User: The target is an archaeal glycosyltransferase 2-like domain-containing protein, with this sequence: MKFLSIIIPAHNEEKNIEKTIRDIFLEVRNVEVIVVCNNCSDKTFYVVGKIENKNILNLDINKNIGKGGAILEGLKYAKGEYIGYVDADGAFYVEDITRLVKELKDYDCVIGSKWINNSFFNVNEGFFKKIFGRIWNLFVNFLFNLKIRDSQAGMKFFRKEVLKKIDLKSFYCRGFDFDVELLHKVKKKKFKIKEILVKIKNLDKKSSFSYKSVFFMFINILKYKFLKSKKV

The starting design is a 78-residue minibinder: MSKRPLTVPEQVAYQRLLQRVRRLAPEGIEALESLYRQASRGDGLNVEEARAFMRRFRARYGHELTADEREVLARLIA

The two are predicted to dock like this:
Amino acid sequence: MKFLSIIIPAHNEEKNIEKTIRDIFLEVRNVEVIVVCNNCSDKTFYVVGKIENKNILNLDINKNIGKGGAILEGLKYAKGEYIGYVDADGAFYVEDITRLVKELKDYDCVIGSKWINNSFFNVNEGFFKKIFGRIWNLFVNFLFNLKIRDSQAGMKFFRKEVLKKIDLKSFYCRGFDFDVELLHKVKKKKFKIKEILVKIKNLDKKSSFSYKSVFFMFINILKYKFLKSKKV
Amino acid sequence: MSKRPLTVPEQVAYQRLLQRVRRLAPEGIEALESLYRQASRGDGLNVEEARAFMRRFRARYGHELTADEREVLARLIA
């Protein structure tokens, strides 16, 4: 397998980050991990620092630059022929990394989509979040003609040439809307995108869902579309 | 007095220094972390005690450190 760089944007993940990193190194042989500790107030940076592994780069950013900002920062140091990012919380199955990366021999970009087999049976707390997530995906697909079932799954991998052709300095979106801007730029450059259904662990974690944050995501992606993005 | 964030090379040197302290004087890990926190954010705990410990560490083990490790240690103690 070609050398893989995995960026992990982390914000206050002291309980999960060590296991996430260790599981990656157990699954993937030829890999480096770039952890970007984004404005952490807990022990995340120090937990990663205590892992003795020469293939870990541990970055400490003491201001909030957003998930997208953290990914962009990590991309500056990625050395792999394949490059991607995953979430810090361990909700993904590490076997999916290998499965997605294998497809990069035929595709320029490979993204995970959530496995949705349990979504109908569960759900008081997550109900409005699920509805807004589906509305968001419909909205961005309409707005950008992405034709992607799930733009927000936390696992994406690229050939490094894709990232060389995208102007990383021109990114407007820094939060969770970053994924949409990335896929839009990839599609504008006519790169081949493959979407693969993946399974997400059902963790006992409360989501810090905010209607205010969702509203600003919608406004911000509209600003990107109509004010910041280049014409076709 | 400058409280600039550590550069990426300085953070790499800090990580190597942390592994040195783990091996040579593991009771000093908390002191080193406190000094890093003070240098990067200004909110280290027991900073003067941590400086005193790390000055003694430098006096005893400094010759075993690389130049980059000594340089970042000097910055953290300053």

How does it sit?

Model: Every structure and outcome here is a computed prediction, with no binding measurements behind it. Two binder helices meet the target. On the first, Val8 rests against target Leu59 and Tyr77, Tyr14 against Phe45, and Gln15 and Leu18 against Gly49, while Gln11, Gln19 and Arg22 hydrogen-bond to the target's backbone. On the second, Glu33 pairs with target Lys50, and Tyr36 and Arg41 engage target Asp60.

User: Say we put Gln15→Leu, Glu33→Arg and Ser40→Ile into the binder. Gain, loss or no real change?

Model: A large predicted loss, with no reliable pose. Arg33 would put a positive charge where glutamate pairs with target Lys50, but any of the three mutations could be responsible.

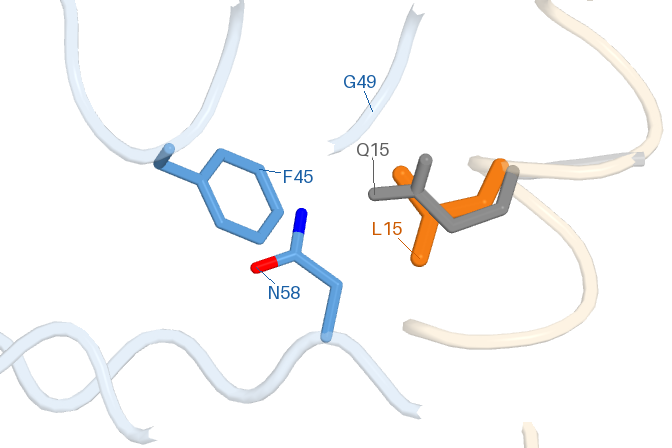
Gln15→Leu overlaid on the earlier pose near Phe45, Gly49 and Asn58, with the old side chain gray, the new one orange and target residues blue. Each close-up shows one of several predicted models, with close polar atoms joined by dashes; the text goes by what most predictions agree on, which may be fewer bonds.

User: Is Gln19→Asn likely to harm binding?

Model: Yes, likely harmful. The shorter amide still touches target Glu52 but loses the hydrogen bond to the Gly49 backbone, probably for lack of reach. Binder Arg22 and Glu33 also lose their polar links to target Lys50.

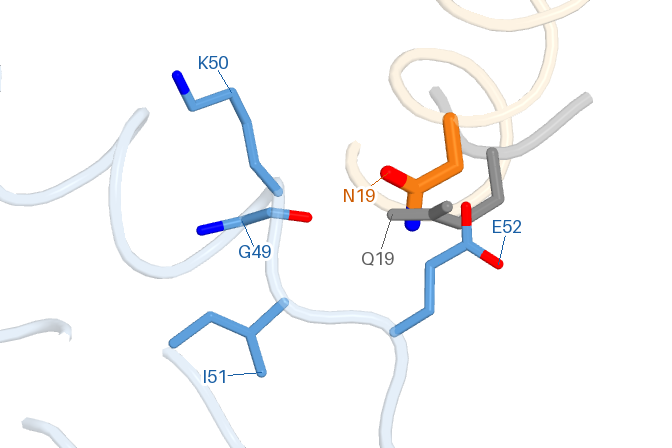
Gln19→Asn beside target Gly49, Lys50, Ile51 and Glu52.

User: Do Gln15→Asn, Ile29→Pro and Arg41→Tyr together reduce affinity?

Model: No, they raise predicted affinity, and this becomes the current lead. The pose shifts. Position 15 leaves target Gly49 for the strand at Leu57 and Asn58, bonding to the latter's backbone. Tyr41 replaces the salt bridge to target Asp60 with a hydrogen bond and leans on Asn62. Pro29 makes no lasting contact, where isoleucine only grazed target Lys50. The credit can't be divided.

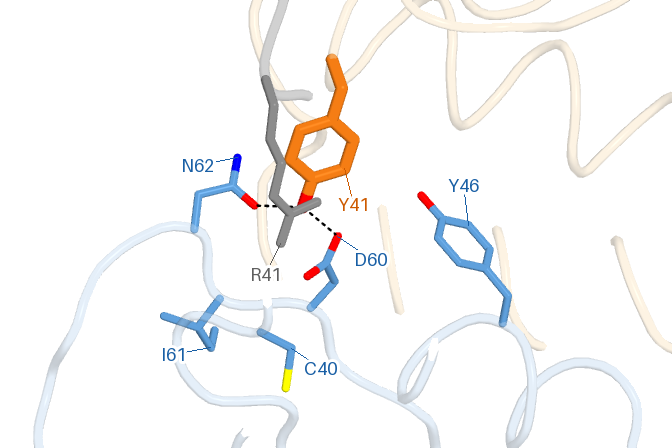
Arg41→Tyr near target Asp60, Ile61 and Asn62.

User: What's the verdict on Val12→Met?

Model: Favourable: predicted binding improves, and Met12 joins the current lead. The pose moves again, and this first-helix position trades target Tyr77 for Leu57, a hydrophobic partner that plausibly suits a long, flexible side chain. Binder Leu18 also gains contact with target Tyr46 and Lys50.

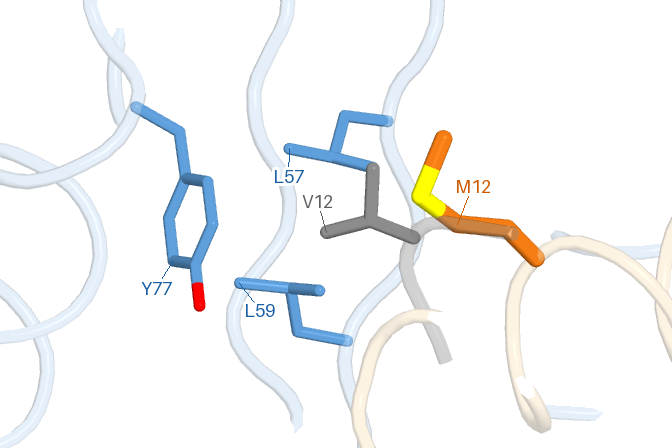
Val12→Met near target Leu57, Leu59 and Tyr77.

User: Suppose we add Pro5→Arg, Gln11→Asn and Glu33→Ala. Gain, loss or neither?

Model: No real change is predicted, so the current lead stays. In a shifted pose, loop position 5 moves from target Asn62 to Ile61. Asn11 bonds to target Tyr77 instead of the Asp60 backbone, and Ala33 keeps target Tyr46 while swapping Lys43 for Phase-adjacent helix residue Phe45. Gains and losses may cancel.

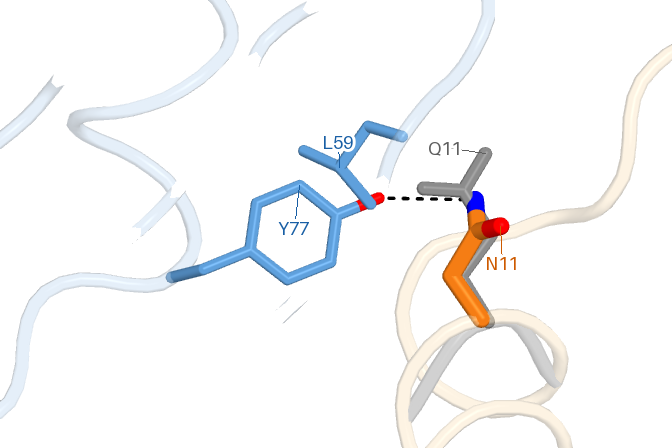
Gln11→Asn near target Leu59 and Tyr77, with the old binder overlaid on the new pose.

User: Is Met12→Leu likely to hurt?

Model: Yes, badly, according to the prediction, which finds no dependable pose. Leucine is hydrophobic too, so its shorter, branched shape may be what fits poorly against target Leu57.

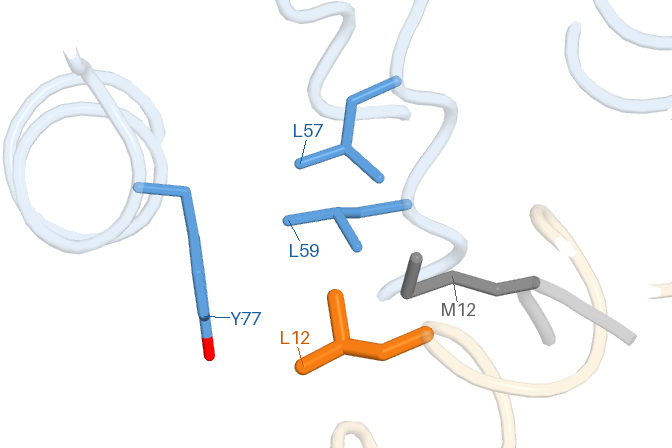
Met12→Leu near target Leu57, Leu59 and Tyr77.

User: Does Arg23→Phe lower affinity?

Model: Yes, predicted affinity falls sharply, and the binder's placement becomes uncertain. In the current lead, Arg23 on the first helix forms a salt bridge with target Glu52. Phenylalanine can't, though that alone may not explain the drop.

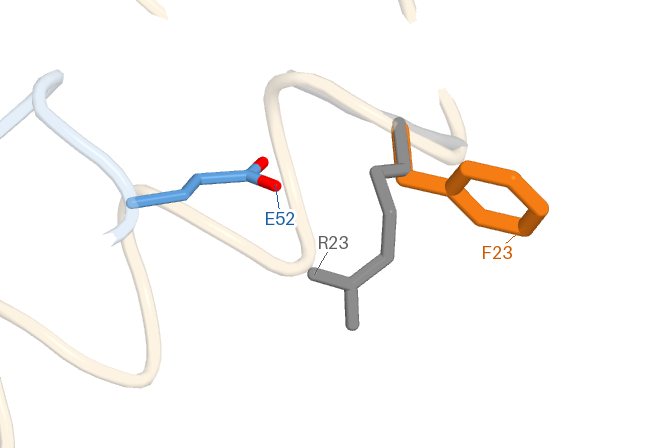
Arg23→Phe overlaid on the earlier pose beside target Glu52.

User: And the verdict on Arg23→Asn?

Model: Unfavourable, with much weaker predicted binding. Asparagine replaces the salt bridge with a hydrogen bond to target Glu52, and binder Glu33 slips off target Lys43. These modest changes don't account for so large a loss.

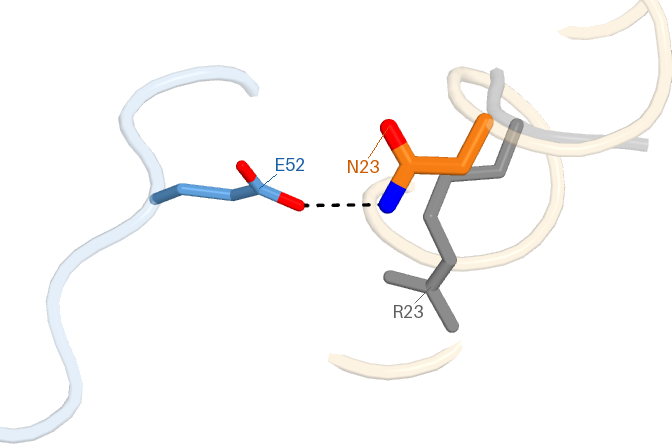
Arg23→Asn beside target Glu52.

User: Say we make Met12→Arg, Glu30→Ala and Tyr36→Asp. Which way does binding go?

Model: Steeply down in the prediction, with no trustworthy pose. Glu30 only brushes target Tyr46, but Met12 covers Leu57, and Tyr36 lies on Phe45 and bonds to Asp60. Asp36 could repel that target aspartate, although this trial isolates no cause.

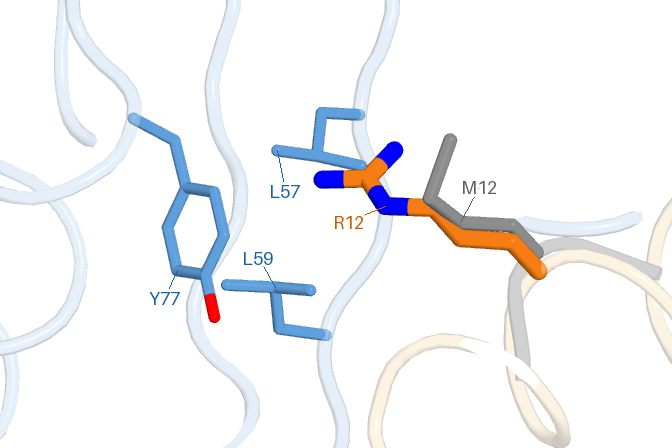
Met12→Arg overlaid on the earlier pose near target Leu57, Leu59 and Tyr77.

User: Are Gln11→Pro, Met12→Thr and Glu33→Asp likely to be harmful?

Model: Yes, likely very harmful, and no clear pose emerges. Proline could distort the first helix, and it lacks the amide that bonds to target Asp60's backbone. The shorter Thr12 may miss target Leu57, and Asp33 may miss Lys43 and Tyr46. Any could contribute.

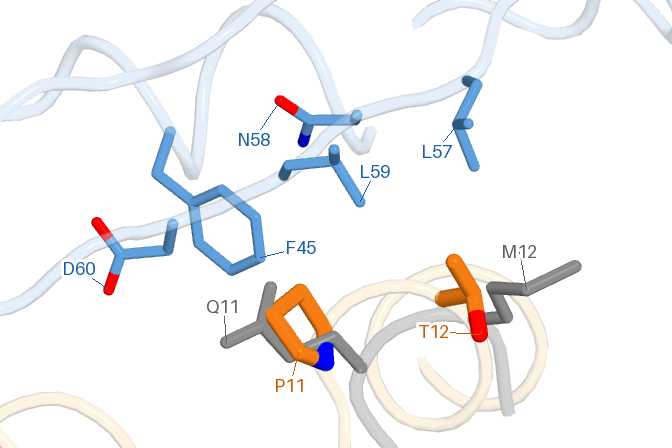
Gln11→Pro and Met12→Thr overlaid on the earlier pose near target Phe45, Leu57 and Asp60.

User: Does Gln11→Arg reduce affinity?

Model: Yes, it greatly reduces predicted affinity, leaving the pose unresolved. Gln11 nestles against target Phe45 and Asp60, bonding to the latter's backbone. Arginine may be too large for that space, despite the nearby negative charge.

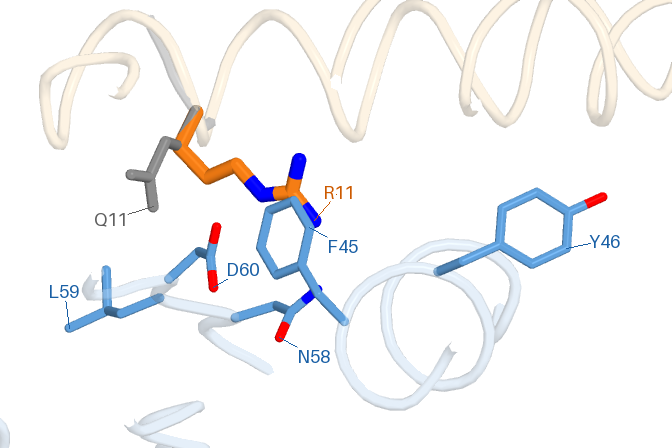
Gln11→Arg overlaid on the earlier pose near target Phe45, Leu59 and Asp60.

User: What's the verdict on Glu30→Phe, Glu33→Asp and Ser40→Asp?

Model: Strongly unfavourable for predicted binding, with no settled pose. This trial alters the second helix where it meets target Lys43 and Tyr46, and adds charge where Ser40's backbone bonds to target Asn62. The effects can't be separated.

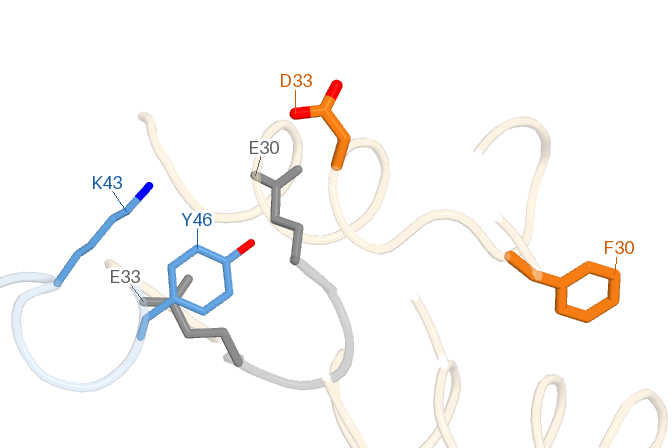
Glu33→Asp and Glu30→Phe overlaid on the earlier pose near target Lys43 and Tyr46.

User: Say we introduce Tyr41→His. Gain, loss or no real change?

Model: No real change is expected, and the current lead keeps tyrosine. Histidine preserves the hydrogen bond to target Asp60 and the contact with Asn62, suggesting that either hydrogen-bonding ring serves.

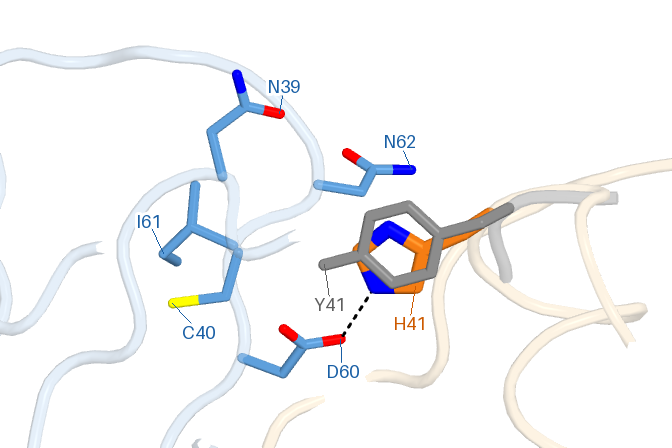
Tyr41→His near target Asp60, Ile61 and Asn62.

User: Is Met12→Glu likely to damage binding?

Model: Yes, likely harmful. Glutamate still reaches target Leu57, perhaps because it is unbranched near the backbone like methionine, but its charge presumably suits that hydrophobic neighbour less well.

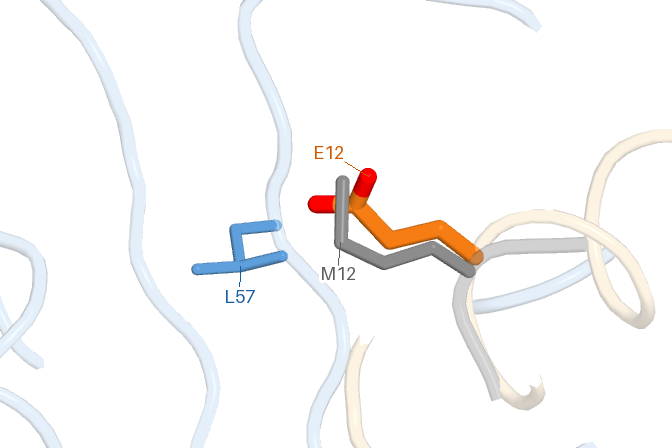
Met12→Glu beside target Leu57.

User: Does Tyr41→Glu weaken affinity?

Model: Yes, predicted affinity drops heavily, and no convincing pose remains. Tyrosine and histidine can donate a hydrogen bond to target Asp60, whereas glutamate would probably repel it.

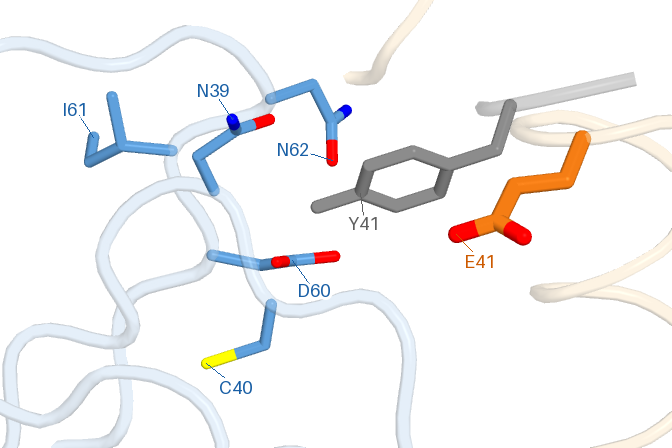
Tyr41→Glu overlaid on the earlier pose near target Asp60, Ile61 and Asn62.

User: What's the verdict on Arg22→Gln?

Model: Favourable: modelled binding improves, and Gln22 enters the current lead. It keeps the hydrogen bond to target Lys50's backbone, settles against that lysine and adds a bond to Glu52. A neutral amide may sit more comfortably beside lysine than another positive charge does.

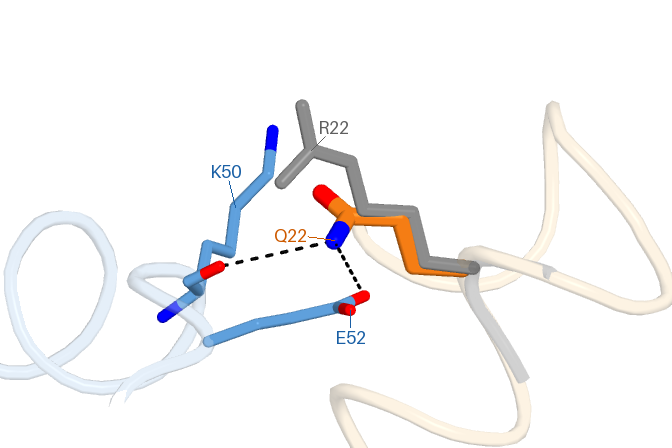
Arg22→Gln beside target Lys50 and Glu52.

User: Suppose we try Leu18→Trp, Pro29→Phe and Glu30→Tyr. Gain, loss or neither?

Model: A large predicted loss. Trp18 keeps target Tyr46 and Lys50 but loses Gly49, and Phe29 moves from Tyr46 to Lys50. Tyr30 gives up the salt bridge that Glu30 makes with target Lys43 in the current lead. Binder Gln22 also loses its bond to target Glu52. The rings may crowd the target's helix, but none can be singled out.

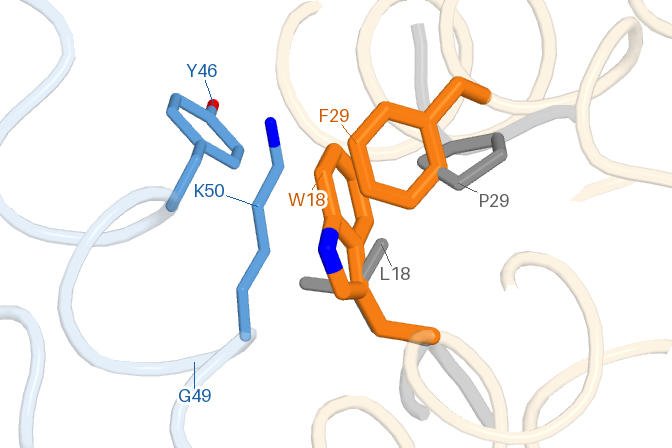
Leu18→Trp and Pro29→Phe near target Tyr46, Gly49 and Lys50.

User: Is Arg23→Ser likely to be harmful?

Model: No, likely neutral, and the current lead keeps arginine. Serine drops the salt bridge to target Glu52 and forms no stable contact instead, so the bridge looks dispensable here. Gln22, absent from the phenylalanine and asparagine trials, might compensate by bonding to Glu52, but that is untested.

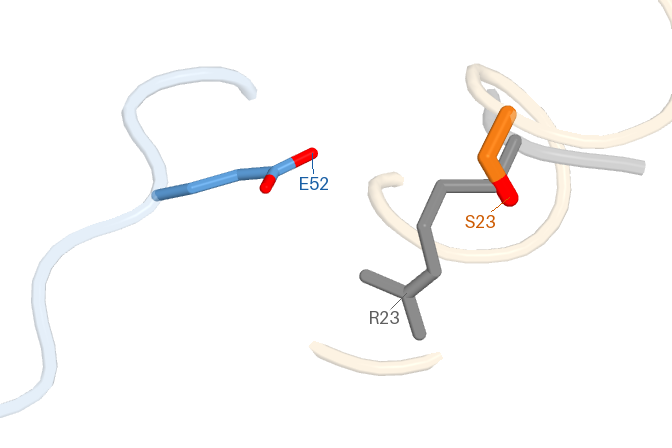
Arg23→Ser beside target Glu52.

User: Which design comes out best overall?

Model: The one carrying Val12→Met, Gln15→Asn, Arg22→Gln, Ile29→Pro and Arg41→Tyr. It is predicted to bind far better than the start, with a confidently modelled interface: MSKRPLTVPEQMAYNRLLQRVQRLAPEGPEALESLYRQASYGDGLNVEEARAFMRRFRARYGHELTADEREVLARLIA

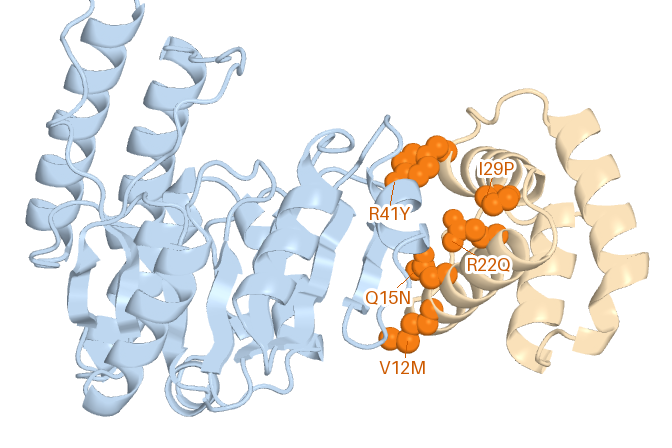
The whole final complex, with the target pale blue, the binder pale orange and side chains that differ from the start as orange spheres.

User: So what does this target want from a binder?

Model: The predictions favor hydrophobic contacts supported by well-placed hydrogen bonds. On the first helix, Val8 and a long, flexible Met12 cover target Leu59, Tyr77 and Leu57, while Tyr14 and Leu18 lie along the target helix from Phe45 to Lys50. Neutral amides at 11, 15, 19 and 22 bond to the target's backbone, with glutamine preferred at 19 and 22. On the second helix, Tyr36 and a hydrogen-bonding ring at 41, tyrosine or histidine, hold target Asp60, and Glu30 pairs with Lys43.

The predictions argue against leucine or glutamate at 12, arginine at 11, asparagine at 19 and a negative charge at 41. Phenylalanine and asparagine fare badly at 23, though serine is tolerated alongside Gln22. Adding bulky rings at 18, 29 and 30 together is also disfavored.